The target was a bacterial nucleotide-diphospho-sugar transferase domain-containing protein.

Target sequence: MRVALCTSISPGCAAFASATTPSKLAYCLRHGYSLLLVNRPYEDAAYQGLSDLLRALDDYDIVWSLDADCLITGIHAIHELPGLGPHVTICCETISQSSPINCGSVVWQSTERSRRLLQEMYDAEPEWRRMPHITQSWLADRLPQLQRDSTITLLPPKAFNSTVWNHSGGGSHWEPGDLVYHPCGIVPHELRAEALRELAATLEATP

Starting nanobody, numbered sequentially along the chain: DVQLVESGGGLVQPGGSLRLSCAASESDFRFYIMAWYRQGPGEQRELVAVILLRGKADYADSVKGRFTISRDNAKNMVYLLMSNLRPEDTAVYYCNRYKSGPWGQGTQVTVSS

A model of the two together, with the target as the first chain:
């Protein structure tokens, strides 16, 4: 089975990528996965990342897309994760009123339905091309239909997209042993980058 | 069952100082971003200060330059040093993991002449 981890690096995210890339490389070396790092220094970087995913699905059976600010903190092989759907698996968002999903960590199976979904987002109207979080916003608008036909499967945040949040009993906050630390929402960005660096260093120092 | 115990509150005059303490019983404390929150009479709870694992901190604008958050990972402690206190700092102060919901105990700080 061929698995790739893909991270697209957009403007303003260099400090995040610097903090998280060593963890992604070590994880990929452990499991025999490919690491795909794509530098997109232009304003439509999120949109251009869709074409990177489409290309990756030609060469791999599973593509795990991770945002630049996602740190890998666990050792469990993503292709063996319990509850993965047949096409696209995403974690719920438990605290945002504006989005039911968090697309900072997404597992793509190489299927015709996954390719069709990505192609539809890529072909979407021009206003979507420049929106931040294009994947998340576009999918959220269509989520009920995509769940009903099993194109999207949802898992709890702690499956592969733990955050710093713990509201309303949602239980999305990161704990030791979790696979991914995703401190989305920490502002300013310098504080988020430091949080990523500190946890990475603390885990390396832990026997 | 994470347990966090806040202490150090009390009655103080305007311009005075207090040091709040937060003791955690959890062995994983060193992995957590910690924060102080407060809730004044009839107000919603607000973030006061946040501290990262190795001591980098950030503050609400209303307390910058007057409050200092710190931590001791060996003792599982978080502190809030409050200086130049004002009547509007009167509140119940809560310690918790950053972005976590409220805990029930807290410690009362009252600034009054």
């Amino acid at each position: 089975m061929r698995v790739a981890l893909c991270t697209s690096i957009s403007p303003g995210c260099a400090a995040f990528a610097s903090a998280t890339t060593p963890s992604k490389l070590a994880y990929c070396l452990r499991h025999g996965y490919s690491l795909l790092l794509v530098n997109r220094p232009y304003e439509d970087a999120a949109y251009q990342g869709l074409s990177d995913l489409l290309r990756a699905l030609d060469d791999y059976d599973i593509v795990w897309s991770l945002d630049a600010d996602c740190l890998i903190t666990g050792i469990h092989a993503i292709h063996e994760l319990p509850g993965l759907g047949p096409h696209v698996t995403i974690c719920c968002e438990t605290i945002s009123q504006s989005s039911p999903i968090n697309c900072g960590s997404v597992v793509w199976q190489s299927t015709e339905r996954s390719r069709r979904l990505l192609q539809e987002m890529y072909d979407a109207e021009p206003e979507w091309r420049r929106m931040p979080h294009i994947t998340q916003s576009w999918l959220a608008d269509r989520l009920p239909q995509l769940q009903r036909d099993s194109t999207i499967t949802l898992l709890p945040p702690k499956a592969f997209n733990s955050t710093v949040w713990n509201h309303s009993g949602g239980g999305s906050h990161w704990e030791p042993g979790d696979l991914v630390y995703h401190p989305c929402g920490i502002v300013p960005h310098e504080l988020r980058a430091e949080a990523l660096r500190e946890l990475a260093a603390t885990l390396e120092a832990t026997p | 069952d994470v347990q966090l115990v806040e202490s150090g509150g009390g009655l103080v005059q305007p311009g005075g100082s207090l040091r709040l303490s937060c003791a955690a019983s959890e062995s994983d404390f060193r992995f957590y971003i910690m924060a102080w929150y407060r809730q004044g009479p009839g107000e919603q709870r607000e973030l006061v200060a946040v501290i990262l694992l190795r001591g980098k901190a950030d503050y609400a604008d209303s307390v910058k330059g007057r409050f200092t958050i710190s931590r001791d990972n060996a003792k599982n402690m978080v502190y809030l040093l409050m200086s130049n206190l004002r009547p509007e700092d009167t509140a119940v102060y809560y310690c918790n993991r950053y972005k976590s919901g409220p805990w029930g105990q807290g410690t009362q700080v009252t600034v009054s002449s």

All structures were computer models, and effects on binding were predicted from them rather than measured.

The first mutant changed the nanobody's Phe31 to Leu and Tyr32 to Lys in CDR1, and Lys56 to His in CDR2. Predicted binding was essentially unchanged, so the starting design remained the reference. Leu31 still lay against target Trp174 and Pro176 but no longer reached Thr202 or Leu203. Lys32 gave up target Pro176, and His56 kept target Glu194 while losing Leu191, suggesting that some contacts were dispensable.

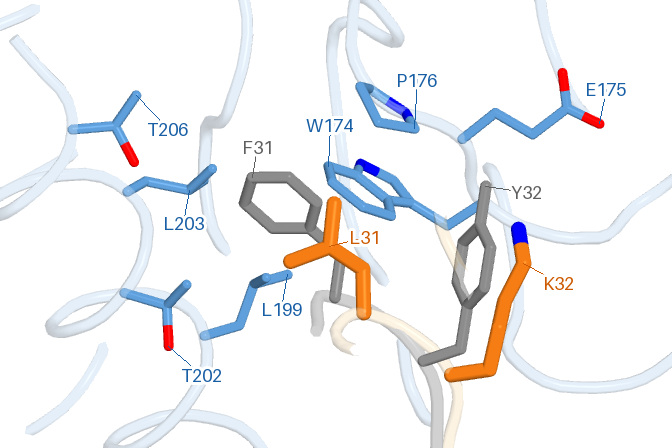
Phe31 to Leu and Tyr32 to Lys, with old side chains gray, new ones orange and target residues, including Trp174 and Pro176, blue. The close-ups each come from a single predicted structure, whose polar contacts are dashed; the text goes by what most predictions agree on, which may be fewer bonds.

Tyr32 to Trp and Ile33 to Val, both in CDR1, were predicted to be tolerated but were not kept. Trp32 lost the contact with target Pro176 and found no lasting partner, while Val33, like isoleucine, only grazed target Tyr181 and Ile186. Binder Arg97 also lost its hydrogen bonds to target His173 and Trp174, at no apparent net cost.

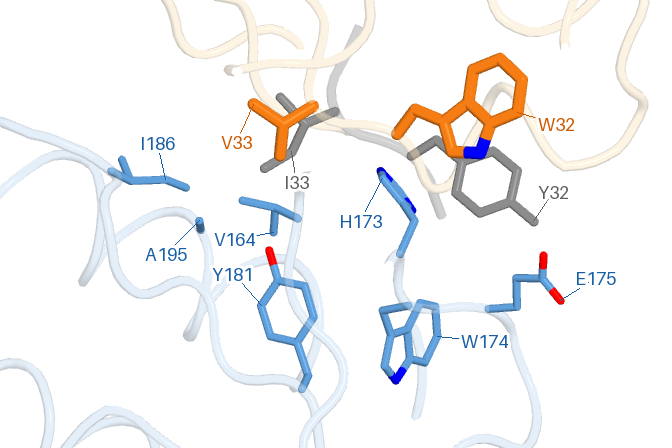
Tyr32 to Trp and Ile33 to Val near target Trp174, Tyr181 and Ile186.

Pairing Tyr32 to Arg with Leu52 to Pro made predicted binding far weaker. In the reference, Leu52 of CDR2 rested along a target helix, against Leu191, Glu194, Ala195 and Glu198. The mutant could not be placed reliably. Proline may have removed that packing or distorted the loop, although its effect was not separated from the arginine's.

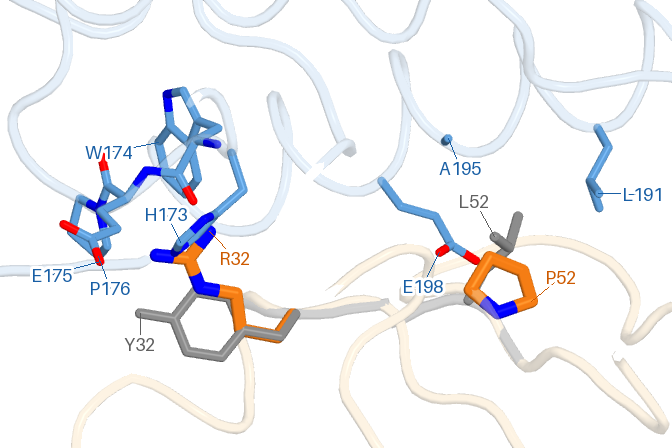
Leu52 to Pro and Tyr32 to Arg, overlaid on the reference pose, with target Pro176, Leu191 and Glu198.

Phe31 to Asn, made alone, was strongly disfavored by the calculation. The phenyl ring had touched target Trp174, Pro176, Thr202 and Leu203, and with asparagine no dependable binding arrangement emerged. Since leucine had been accommodated, the likely problem was a small polar amide facing a largely nonpolar patch.

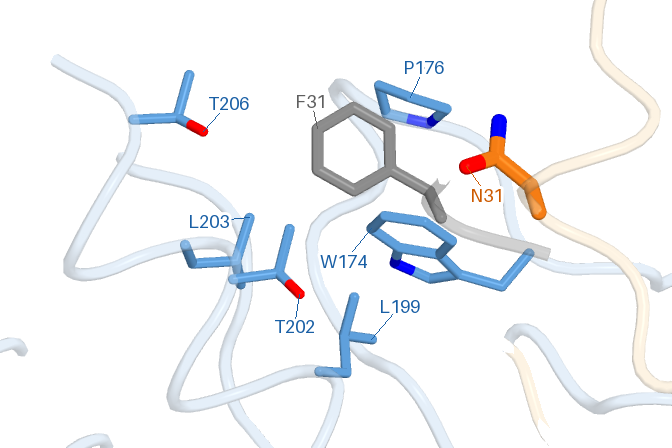
Phe31 to Asn beside target Trp174, Pro176, Thr202 and Leu203.

Phe31 to Met with Tyr32 to Thr was neutral in the calculation, and the reference stood. Methionine preserved the packing against target Trp174 and Pro176, whereas threonine made no persistent contact. This supported the idea that binder position 31 needed a hydrophobic side chain, though not necessarily a ring.

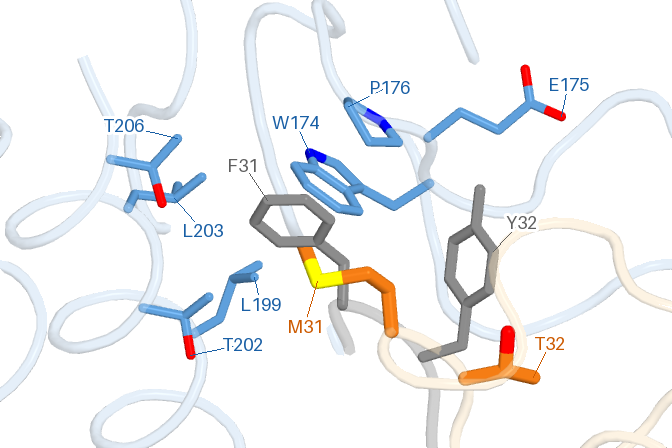
Phe31 to Met and Tyr32 to Thr near target Trp174, Glu175 and Pro176.

Asp58 to Leu in CDR2 and Gly101 to Glu in CDR3 were together predicted to stabilize the complex, and this mutant became the reference. Leu58 only brushed target Val187, Pro188 and Leu191, as aspartate had. Glu101 retained glycine's backbone hydrogen bond with target Asn166 and added packing against His167 and hydrogen bonds to Asn166 and Ser168. A polar side chain reaching along this loop plausibly helped, but neither mutation was tested alone.

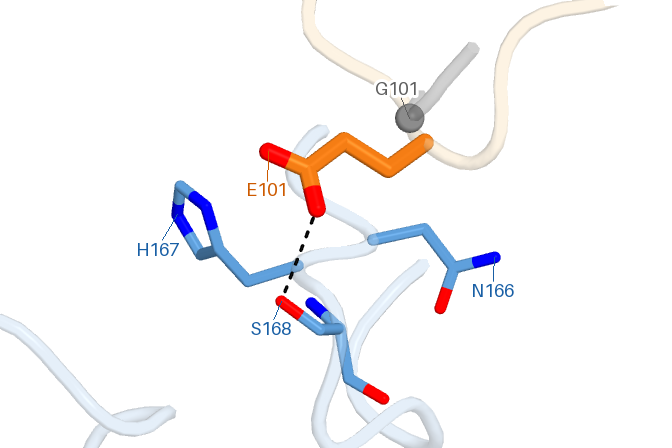
Gly101 to Glu alongside target Asn166, His167 and Ser168.

With Asp28 to Asn in CDR1, predicted binding was stronger, and the mutation was carried forward. Both side chains lay against target Pro176, while binder Tyr32 lost its packing there, so the contacts did not explain the gain. Because the two residues have nearly the same shape, removing the negative charge may have mattered.

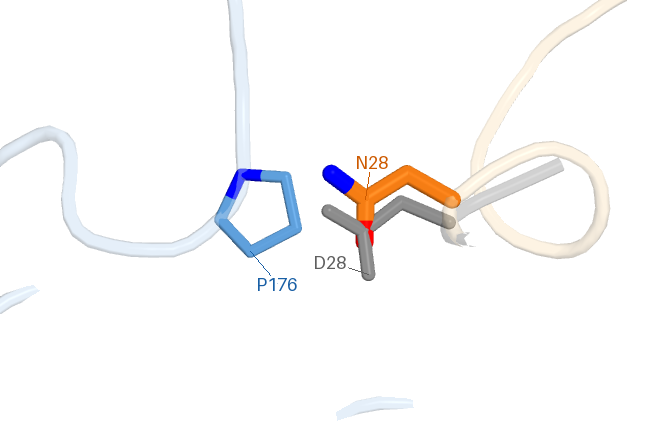
Asp28 to Asn next to target Pro176.

The next mutant combined Arg30 to Ser and Ile33 to Trp in CDR1 with Lys56 to Arg. It was predicted to be severely damaging. Trp33 gained packing against target Ile186, Leu191 and Ala195 and a hydrogen bond to Glu198, and Arg56 formed a salt bridge with target Glu194. However, Ser30 lost the hydrogen bond to target Thr206, and binder Leu52 came away from target Leu191 and Ala195. The bulky indole may have displaced this neighbor, a reminder that new contacts can cost existing ones.

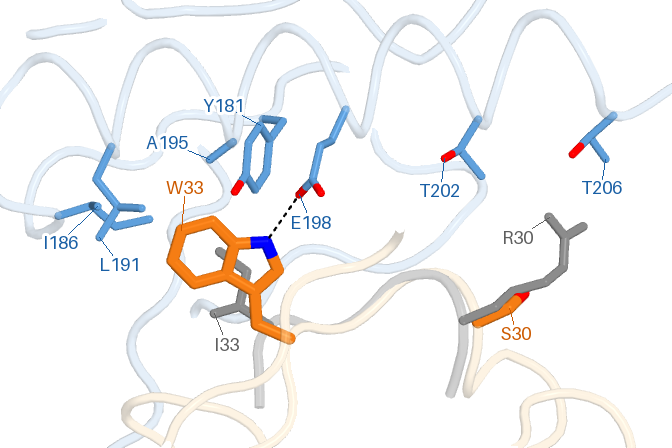
Ile33 to Trp and Arg30 to Ser with target Ile186, Leu191, Glu198 and Thr206.

Asn28 to Asp, Arg54 to Ser and Lys99 to Tyr, one in each CDR, were predicted to destabilize the complex greatly. Arg54 had contacted target Glu198 and Ala201, while Lys99 had lain against target Trp165 and shared a backbone hydrogen bond with Asn166. The mutant's placement was uncertain. Reverting position 28 undid an earlier gain, but the loss could not be apportioned.

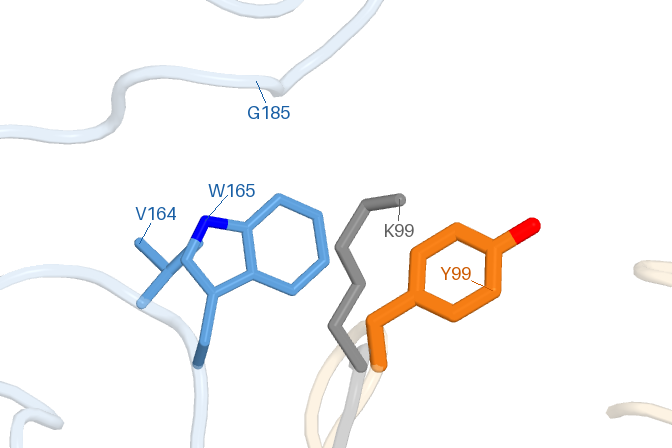
Lys99 to Tyr near target Val164, Trp165 and Gly185.

Ile33 to Phe together with Tyr98 to Asp in CDR3 gave much weaker predicted binding. Tyr98 had covered target Ile186, which Ile33 also approached, and the mutant yielded no trustworthy model of the interface. A carboxylate would suit that nonpolar surface poorly, and phenylalanine might have crowded position 33, as suspected for tryptophan.

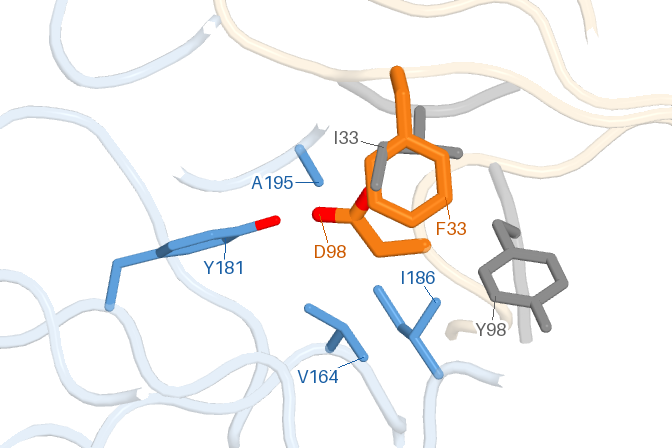
Tyr98 to Asp and Ile33 to Phe with target Val164, Tyr181 and Ile186.

On its own, Leu53 to Pro in CDR2 was disfavored by the calculation. Leucine had contacted target Glu198 and Leu199, with its backbone hydrogen-bonded to Glu198. Proline, which has no backbone amide hydrogen to donate, merely skimmed that glutamate. Binder Arg30 and Arg97 lost hydrogen bonds to the target as well, so the cost in this reference may have extended beyond the mutated site.

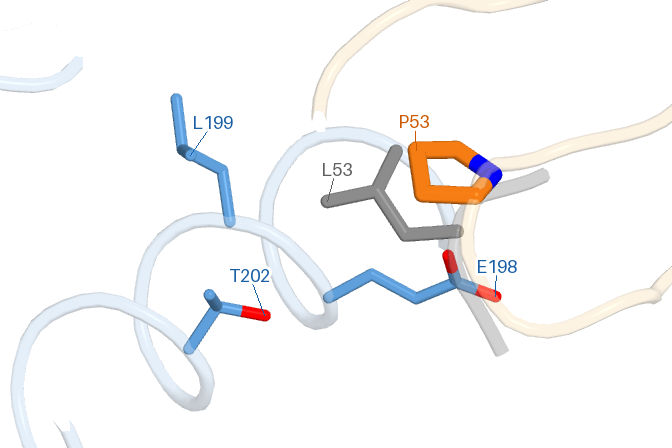
Leu53 to Pro beside target Glu198, Leu199 and Thr202.

Two CDR2 mutations, Arg54 to Tyr and Leu58 to Ile, weakened predicted binding. Tyr54 kept arginine's contacts with target Glu198 and Ala201 and added hydrogen bonds to Thr202, while Ile58 still met target Leu191. The contacts did not account for the decline, although losing a positive charge near the target's glutamate was one possibility.

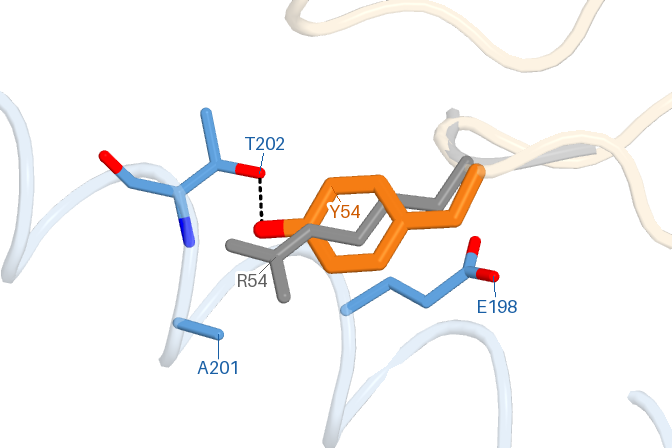
Arg54 to Tyr with target Glu198, Ala201 and Thr202.

Tyr32 to Ser, joined by Val50 to Phe in CDR2, was predicted to be advantageous, and both entered the reference. Valine had made no stable contact, whereas Phe50 reached target Ile186 and Leu191; Ser32 remained peripheral. Binder Phe31, Ile33 and Lys56 gained packing against target Leu199, Val164 and Leu191, respectively, although binder Arg30 and Arg97 lost hydrogen bonds. Better coverage of nonpolar surface was a reasonable explanation, with the contribution of each mutation unresolved.

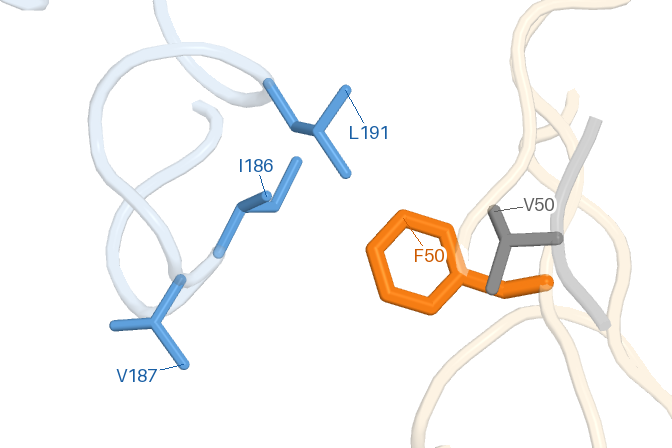
Val50 to Phe near target Ile186, Val187 and Leu191.

Met34 to Arg in CDR1 came next, with Leu53 to Pro and Leu58 to Asp. The combination was favored by the calculation and became the reference. Position 34 had no consistent target contact before or after, and Asp58 lay against target Pro188 and Leu191 as leucine had. Pro53 again lost the hydrogen bond to target Glu198, while binder Arg97 gained contact with target Trp165. These changes did not readily explain the gain. The cost seen for proline alone may have been outweighed, or reduced in this altered background.

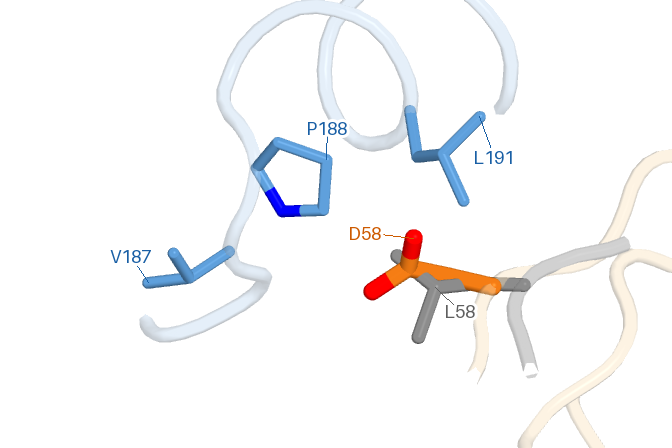
Leu58 to Asp beside target Val187, Pro188 and Leu191.

Changing Leu52 to Tyr, along with Arg97 to Tyr and Tyr98 to Asn in CDR3, was predicted to be highly damaging. Leu52 had rested on the target helix, Arg97 on target Val164, Trp165 and His173, and Tyr98 on target Ile186, with a hydrogen bond to the Gly185 backbone. No reliable complex was obtained, perhaps because helix and loop contacts were disturbed at once.

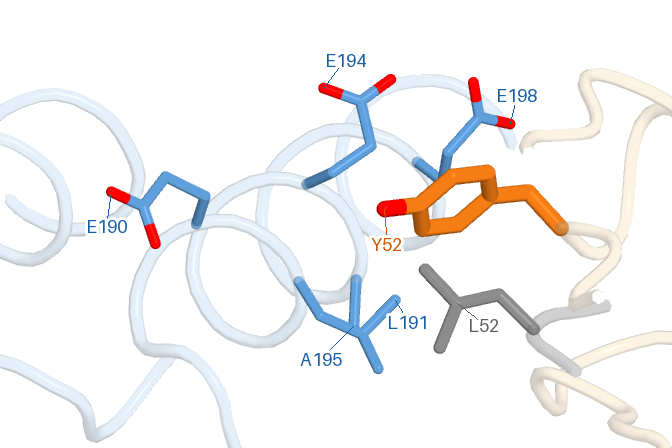
Leu52 to Tyr with target Glu194, Ala195 and Glu198.

For Phe31 to Leu, Pro53 to Lys and Arg97 to Glu, predicted binding was far weaker, and the new contacts could not be assigned with confidence. Leu31 had been tolerated in an earlier background, so suspicion fell on the other two. Reversing the charge at binder position 97, beside target Trp165 and His173, was a plausible cause, though the lysine could not be excluded.

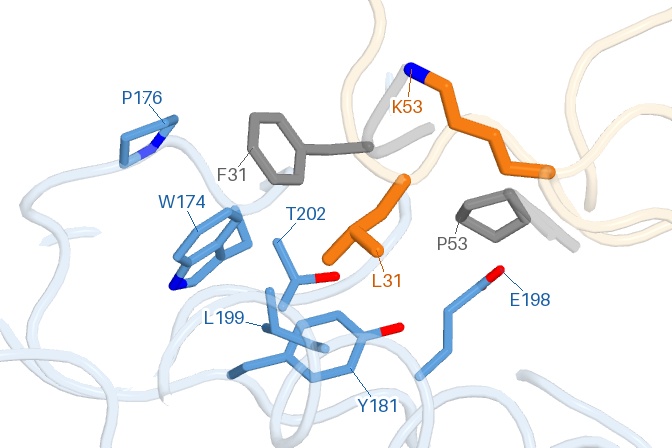
Phe31 to Leu and Pro53 to Lys near target Trp174, Pro176 and Glu198.

Ala57 to Gly and Asp58 to Val in CDR2, with Ser100 to Pro in CDR3, were heavily disfavored by the calculation. Ala57 had scarcely met target Leu191, Asp58 had contacted target Pro188 and Leu191, and Ser100 had touched target Trp165 while hydrogen-bonding to the Asn166 backbone. The mutant had no well-defined placement. Glycine loosens a backbone and proline restricts it, so either loop might have changed shape.

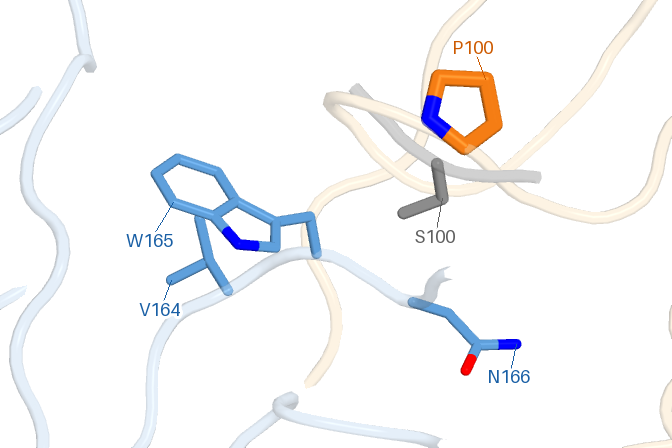
Ser100 to Pro, overlaid on the reference pose, with target Val164, Trp165 and Asn166.

Leu52 to Phe and Asp58 to Glu were predicted to destabilize the complex substantially. Phe52 kept leucine's partners, target Glu194, Ala195 and Glu198, but Glu58 lost target Pro188. Binder Phe31, Ile33 and Phe50 also lost their packing against target Leu199, Val164 and Ile186, respectively. Although both mutations were chemically conservative, their added bulk may have shifted the whole binding face.

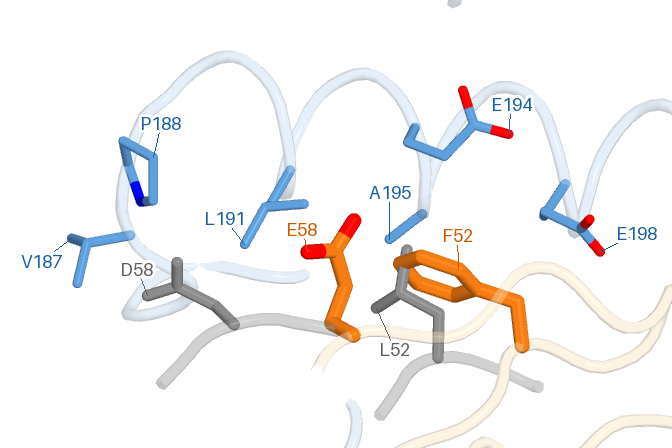
Leu52 to Phe and Asp58 to Glu with target Pro188, Leu191, Glu194 and Glu198.

The best design was therefore the reference carrying Asp28 to Asn, Tyr32 to Ser, Met34 to Arg, Val50 to Phe, Leu53 to Pro and Gly101 to Glu, with position 58 back at its original aspartate. Its predicted binding was far stronger than the starting nanobody's, and its interface was modelled with confidence.

Final sequence: DVQLVESGGGLVQPGGSLRLSCAASESNFRFSIRAWYRQGPGEQRELVAFILPRGKADYADSVKGRFTISRDNAKNMVYLLMSNLRPEDTAVYYCNRYKSEPWGQGTQVTVSS

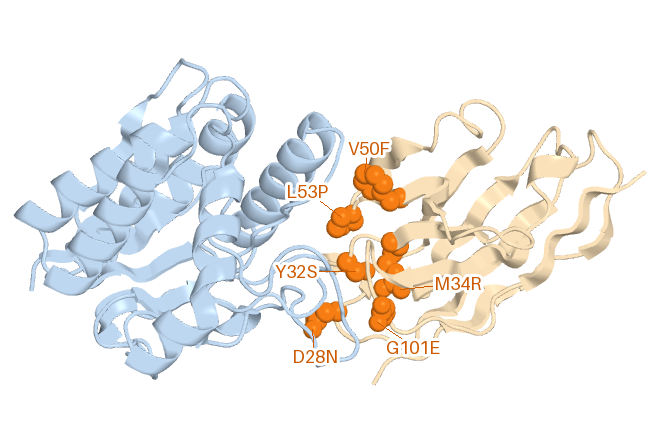
The final complex, with the target pale blue, the nanobody pale orange and side chains that differ from the start as orange spheres.

Overall, the predictions favored hydrophobic side chains of well-matched size: binder Phe31 against target Trp174, Pro176 and Leu199, Ile33 against target Val164, Phe50 against target Ile186 and Leu191, and Leu52 along the helix at target Ala195. Beside them, basic Arg54 and Lys56 met target Glu198 and Glu194, and neutral Asn28 was preferred to aspartate. In CDR3, the favored arrangement placed Arg97 against target Trp165 and His173, Tyr98 over target Ile186, and polar Ser100 and Glu101 in hydrogen bonds with the backbone of target Asn166. Binder position 32 accepted varied chemistry.

The clearest thing to avoid was a small polar residue at binder position 31. On the less direct evidence of combined mutations, the predictions also disfavored aromatic bulk at 33 or 52, proline at 52 or 100, and replacing Arg54, Arg97 or Tyr98. Proline at 53 was disfavored alone and favored only as part of a combination.